The target is an MPN domain-containing protein from Sphingomonadales.

Target sequence: MPMIVGSARDAATLLAHHFRHVAGERIAVLHLGPERRVLGCDESAVTPGDSAPLPIRDILAAALKRDSRGLILAHNHPGGDPRPSAADVAATRSLARAAASLGIRLHDHLIFAGGDCRSFRELGLL

Starting binder sequence: MSLLEILKEVLEEAFGAEVEASTLNFGDFILYLFRIKRKGNKYLDVVVEQDSKGRLRAAYEERE

Structure prediction before any mutation:
């Protein structure tokens, strides 16, 4: 599946199925090489509830192993509200800063909820 | 009959299998999500994007 991610729409299309029929929170990370070519996607196990911590160390370890140049983060809100929380924003910015130290760009963060998807980039949050 | 139902039936006929179907809204476009059960506990996941003018684009992925 050699696909280039040029937009939040492309990312949503690639990531949407990771969040079907999920009874709790799941995180997915789309790994991108040069020119935003898709290298692969990692997904977490589903955790119960609505507050899974963002595993920044694990995400970046996987990115280095895949030789990623870019990442797109995704997760869901089981309660159906796709709006980012303050905690979501803070964690996302922490990941972006840590990734940048390693020469890896966090391009976007998508939130899936209630049949909707929202992009941090489009909301001006990243 | 909705586009979701039409596409679901087309896929069910083409693959001879039950298809789970749903929609996802993202801005001005709709994603139609289909999961087609395959042999060996595998799935074929299909996304059909529809833009505001009704134009369609599809993507596929086999999963386990």

All structures and binding outcomes here are computed predictions, not laboratory measurements.

## Round 1

Does the binder bind better with isoleucine in place of Val10, lysine in place of Thr23 and valine in place of Leu33?

No, it is predicted to bind worse. Neither version settles convincingly on the target, so contacts cannot explain the drop. The starting binder remains the working design.

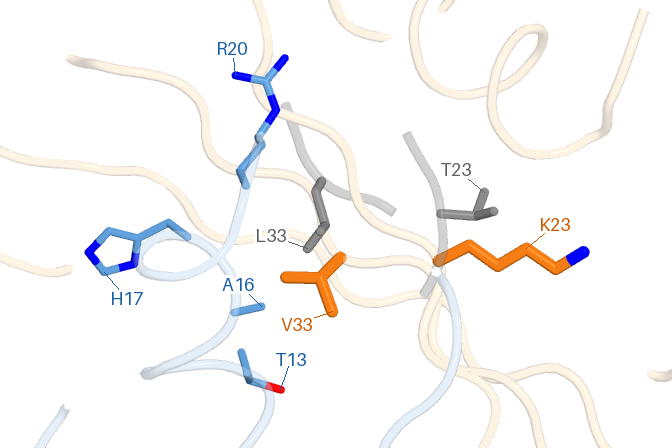
Valine replacing Leu33 and lysine replacing Thr23 near target Thr13, Ala16, His17 and Arg20, with old side chains gray, new ones orange and target residues blue. Here and below, any dashes link polar atoms that lie close in one sampled model; the text goes by what most predictions agree on, which may be fewer bonds.

## Round 2

Does binding go down with proline in place of the binder's Thr23, glutamine in place of Phe26 and histidine in place of Glu49?

Yes, predicted binding falls, and the changes are dropped. Placement on the target is still uncertain. All three positions lie in strands, where proline generally fits poorly, but its part here is untested.

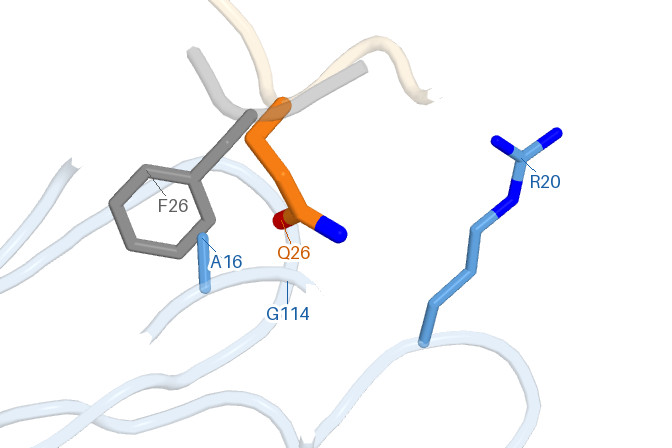
Glutamine replacing Phe26 near target Ala16, Arg20 and Gly114, with the old binder laid onto the new pose.

## Round 3

How favorable is binding with histidine in place of the binder's Phe26, asparagine in place of Phe29, alanine in place of Val47 and leucine in place of Arg63?

It is computed to be less favorable. These strand changes yield no reliable complex to interpret, and none is kept.

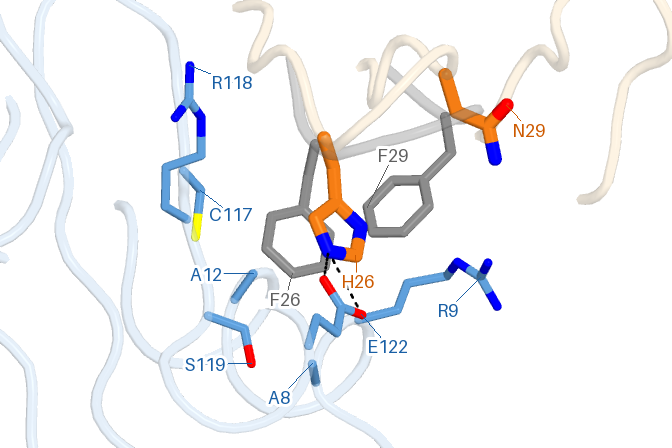
Histidine replacing Phe26 and asparagine replacing Phe29 near target Arg9, Ala12 and Cys117.

## Round 4

Is the binder better, worse or tied with glutamate in place of Ser22, valine in place of Phe29, glutamine in place of Phe34 and lysine in place of Arg35?

The prediction is roughly a tie. The binder still lacks a well-defined position on the target, and the working design stands.

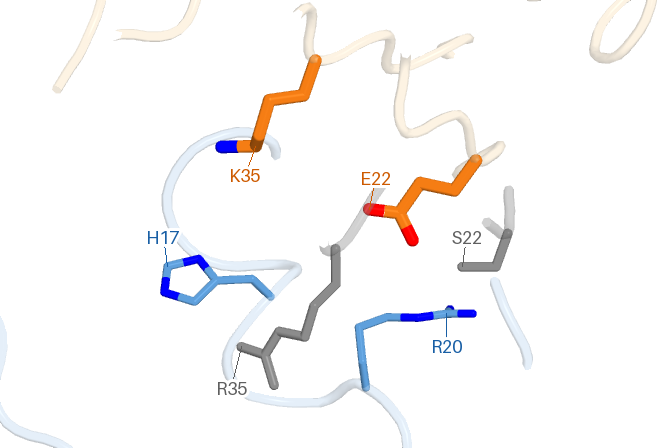
Glutamate replacing Ser22 and lysine replacing Arg35 near target His17 and Arg20.

## Round 5

Would aspartate in place of the binder's Glu20, arginine in place of Asn25 and tyrosine in place of Phe29 raise or lower binding?

They are expected to raise it, and this becomes the working design. A defined interface appears. In the binder's first strand, Asp20 forms a salt bridge with target Arg20 and a hydrogen bond with target His21. Binder Arg25 pairs its backbone with target Gly115 and Cys117, and its charge with target Asp116. In the second strand, Tyr29 rests against target Arg9 and hydrogen-bonds to it. Complementary charges plausibly help fix the position, though no single change can be credited.

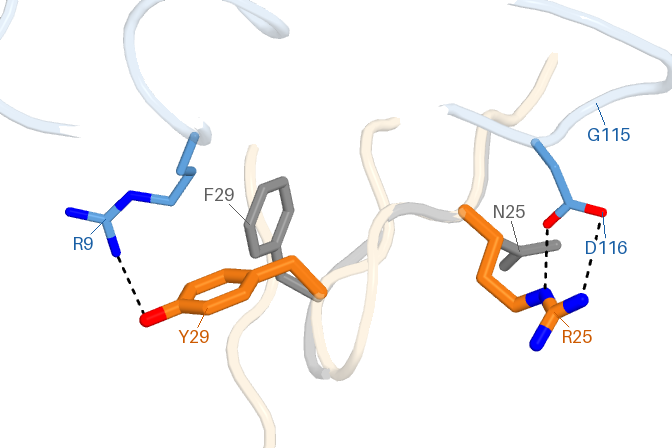
Arginine replacing Asn25 and tyrosine replacing Phe29 near target Arg9, Gly115 and Asp116.

## Round 6

How is recognition altered by glutamine in place of the binder's Phe26 and leucine in place of Phe34?

Predicted recognition worsens sharply, and the defined interface vanishes. Phe26 had nestled among target Ala8, Arg9, Ala12, Cys117, Ser119 and Glu122, where helices meet a strand, while Phe34 only grazed target His17. Losing the well-packed ring to a polar side chain is the likelier cause, but neither change is tested alone. Both are discarded.

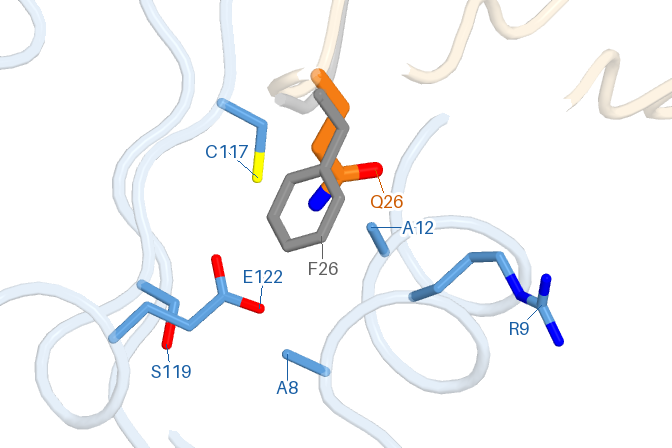
Glutamine replacing Phe26 among target Ala8, Arg9, Ala12 and Cys117, with the variant laid onto the earlier pose.

## Round 7

Does the binder bind better with tryptophan in place of Tyr29, phenylalanine in place of Tyr43 and threonine in place of Val47?

No, predicted binding stays about the same. Trp29 still leans on target Arg9 but loses the hydrogen bond. Thr47 keeps valine's contact with target Thr13 and adds a hydrogen bond to target His17, while position 43 makes no lasting contact. Gains and losses may cancel, and the working design stays.

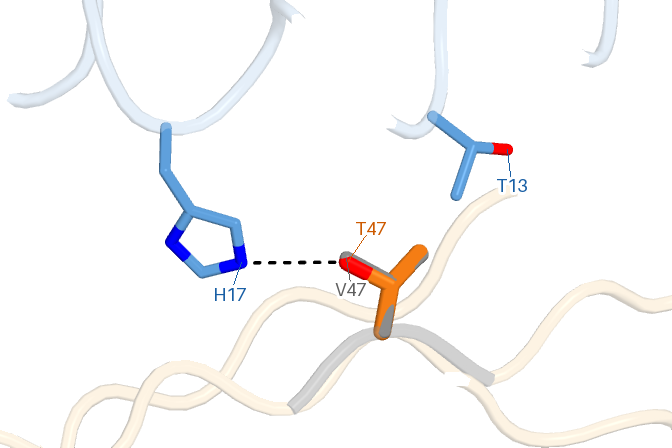
Threonine replacing Val47 beside target Thr13 and His17.

## Round 8

Does binding go down with valine in place of the binder's Leu24?

No, it is predicted to go up, and Val24 is adopted. Leucine lay against target Phe112, Gly115, Asp116 and Cys117, whereas valine holds only Phe112 and Asp116. Elsewhere, binder Asp20 and Arg35 settle against target Arg20, which loses a hydrogen bond to binder Ser22. Valine is compact and favors strands, so it may seat this first strand better despite touching less.

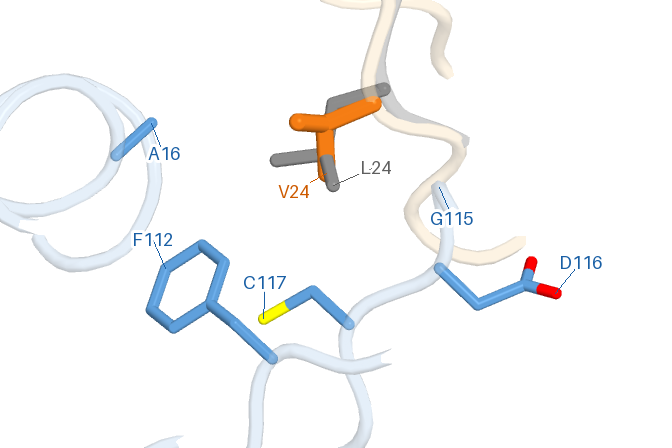
Valine replacing Leu24 beside target Phe112, Gly115, Asp116 and Cys117.

## Round 9

How does isoleucine in place of the binder's Val46 affect the favorability of binding?

The computed effect is negligible, so valine stays. Both residues hydrogen-bond to target His17 through the backbone of the third strand, which an extra side-chain carbon need not disturb.

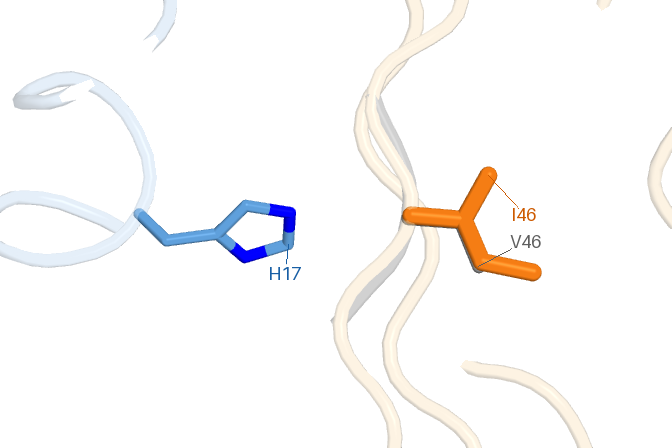
Isoleucine replacing Val46 near target His17.

## Round 10

Is the binder better, worse or tied with tryptophan in place of Leu31?

It is predicted to be far worse, and leucine is retained. Leu31, in the second strand, sat against Ala12 on the target's helix. With tryptophan, no dependable complex forms, suggesting too little room for its double ring.

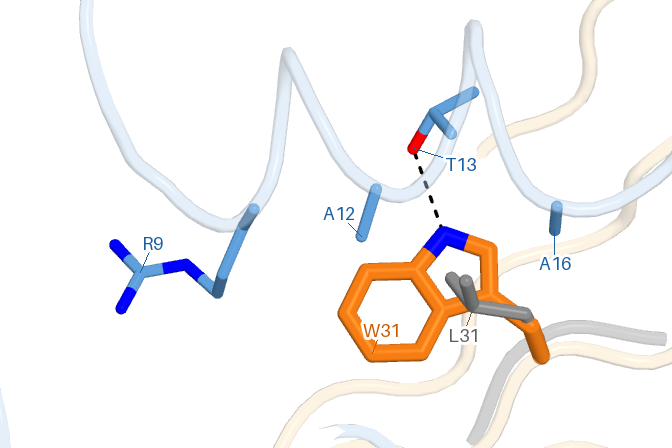
Tryptophan replacing Leu31 near target Arg9, Ala12, Thr13 and Ala16.

## Round 11

Would lysine in place of the binder's Leu4 and histidine in place of Glu49 raise or lower binding?

They are expected to lower it, and both are dropped. Glu49, in the third strand, made a salt bridge with target Arg9 and a hydrogen bond with target Thr13. Histidine lacks the negative charge and merely brushes them. Position 4, in the binder's helix, has no stable target contact either way, which points toward position 49.

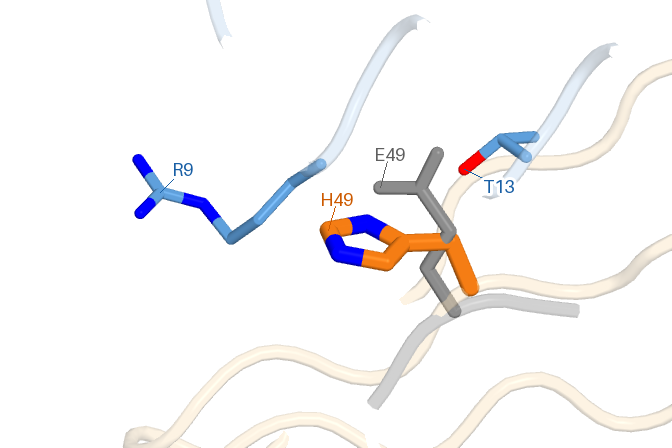
Histidine replacing Glu49 beside target Arg9 and Thr13.

## Round 12

How is recognition altered by alanine in place of the binder's Val10, threonine in place of Tyr29, phenylalanine in place of Tyr43 and isoleucine in place of Val46?

Predicted recognition improves, and all four enter the working design. Thr29 touches target Arg9 without tyrosine's hydrogen bond, so that bond appears dispensable. Ile46 keeps the backbone bond to target His17, and positions 10 and 43 have no persistent target contacts. The contacts leave the gain unexplained.

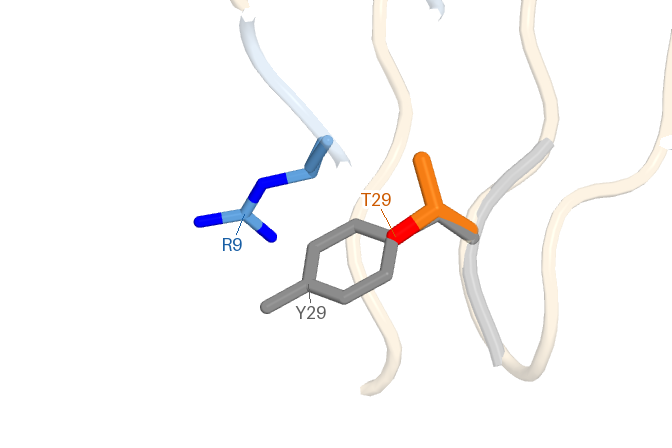
Threonine replacing Tyr29 beside target Arg9.

## Round 13

Does the binder bind better with tyrosine in place of Leu33, leucine in place of Phe34 and asparagine in place of Arg63?

No, it is predicted to bind far worse, with no clear placement, and the changes are rejected. Leu33 had pressed against target Ala16 and His17, while the other two only skimmed the target. Tyrosine may crowd the helix, but Leu34 also featured in round 6's collapse, so the cause remains uncertain.

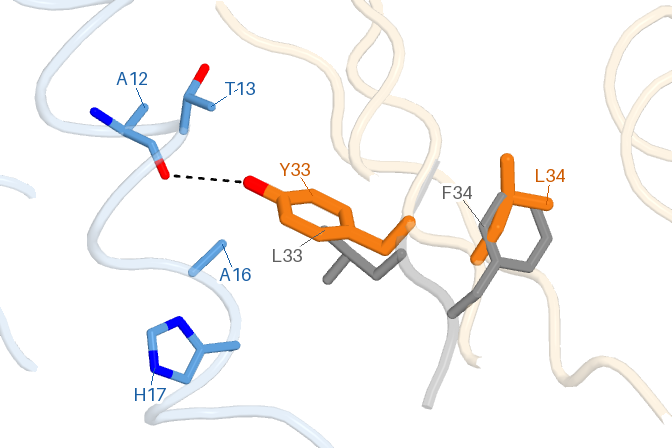
Tyrosine replacing Leu33 and leucine replacing Phe34 near target Ala16 and His17.

## Round 14

Does binding go down with isoleucine in place of the binder's Phe26, aspartate in place of Glu49 and glutamine in place of Asp51?

Yes, predicted binding drops steeply, and none is kept. Ile26 reaches target Ala8, Ala12 and Cys117 but loses Arg9, Ser119 and Glu122. The shorter Asp49 keeps the salt bridge to target Arg9 but loses target Thr13. Position 51 hardly touches Arg9 either way. Reduced reach at both 26 and 49 may contribute.

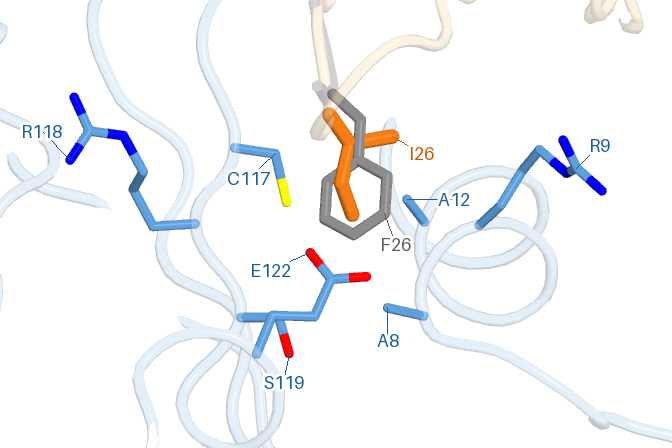
Isoleucine replacing Phe26 among target Ala8, Arg9, Ala12, Cys117, Ser119 and Glu122.

## Round 15

How favorable is binding with serine in place of the binder's Thr23 and valine in place of Glu64?

It is computed to be more favorable, and both join the working design. Position 23 only grazes target Gly115 before and after, and position 64 makes no sustained contact. The benefit may be indirect: binder Tyr60 now lies against target Thr13 and Leu14, while target Asp10 loses both a repulsion from binder Glu49 and a salt bridge with binder Arg57.

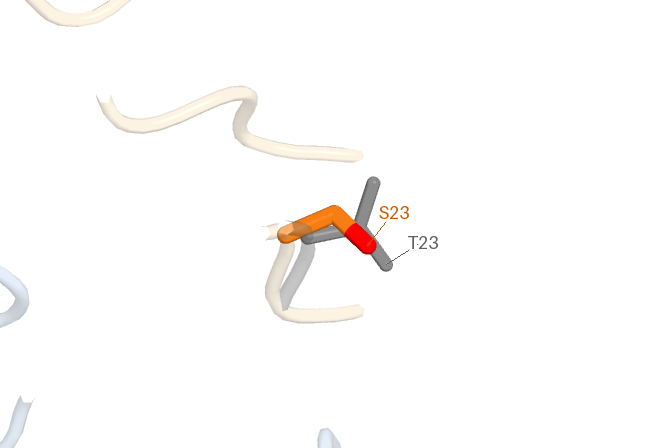
Serine replacing Thr23, with no target residue close enough to draw.

## Round 16

Is the binder better, worse or tied with tryptophan in place of Phe26?

The prediction is much worse, so phenylalanine stays. Tryptophan keeps most of the ring's neighbors but loses target Glu122, and the binder shifts. Its Asp20, Thr29 and Leu31 give up contacts with target His21, Arg9 and Ala12, respectively, though others form. The larger ring seems to fit only by displacing the rest of the interface.

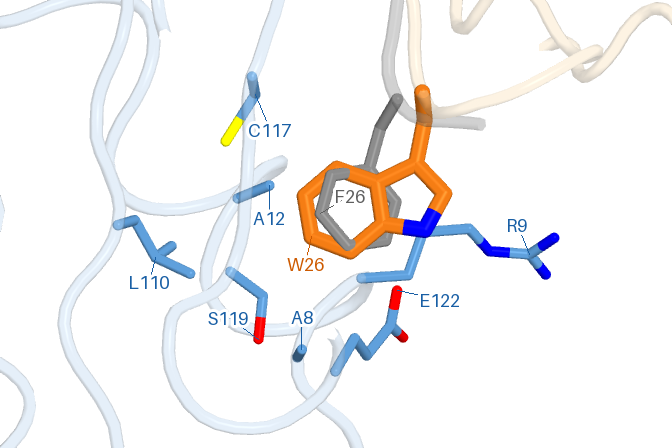
Tryptophan replacing Phe26 among target Ala8, Arg9, Ala12, Cys117 and Glu122.

## Round 17

Would lysine in place of the binder's Leu4 raise or lower binding?

Neither: binding is expected to stay about level, and leucine remains. Neither side chain engages the target consistently. This supports the inference that His49 caused the loss in round 11.

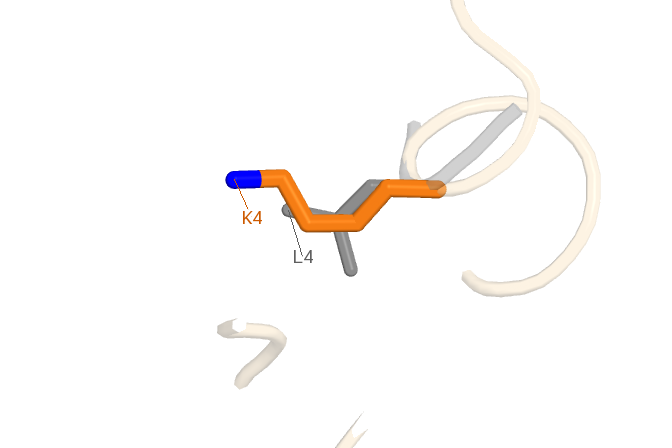
Lysine replacing Leu4, with no target residue close enough to draw.

## Round 18

How is recognition altered by glutamate in place of the binder's Gly40 and threonine in place of Val47?

Predicted recognition worsens, and both are dropped. Thr47 again touches target Thr13 and hydrogen-bonds to target His17, but binder Tyr60 loses contact with Thr13. Position 40 makes no regular target contact, though its loop may need glycine's flexibility. Since Thr47 was also part of round 7's tie, it cannot simply take the blame.

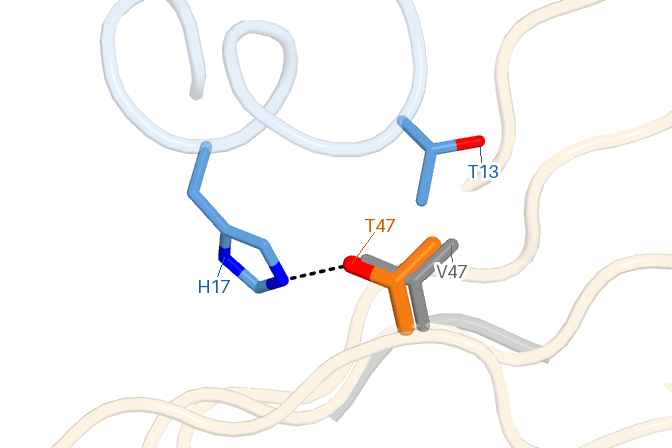
Threonine replacing Val47 beside target Thr13 and His17.

## What the target wants

The best design comes from round 15 and carries the changes from rounds 5, 8, 12 and 15. It is predicted to bind far better than the start, with a confidently modelled interface.

Final binder sequence: MSLLEILKEALEEAFGAEVDASSVRFGDTILYLFRIKRKGNKFLDIVVEQDSKGRLRAAYEERV

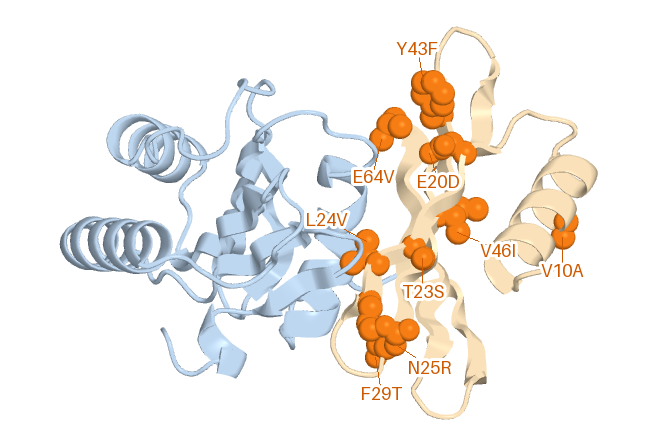
The final complex, with the target pale blue, the binder pale orange and side chains that differ from the start as orange spheres.

The predictions favor phenylalanine at binder position 26, between the target's helices and strand. Tryptophan there is much poorer, as are variants containing isoleucine or glutamine. Nearby, compact Val24 suits target Phe112, Asp116 and Cys117, while Arg25 pairs its backbone with target Gly115 and Cys117.

Along the target's helix, they favor modest nonpolar side chains: binder Leu31 on Ala12, Leu33 on Ala16 and His17, and Val47 on Thr13. Binder Tyr60 covers Thr13 and Leu14, threonine suffices at position 29 against Arg9, and either valine or isoleucine at 46 supplies the backbone bond to His17.

Acidic partners appear to suit the target's arginines. Binder Asp20 meets target Arg20 and His21, and binder Glu49 is long enough to reach both Arg9 and Thr13.

The predictions argue against tryptophan at binder positions 26 and 31 and, less directly, against a bulky ring at 33, leucine at 34, or a shorter or uncharged residue at 49. An extra hydrogen bond is not enough reason to keep a change, as neither variant with Thr47 improves predicted binding.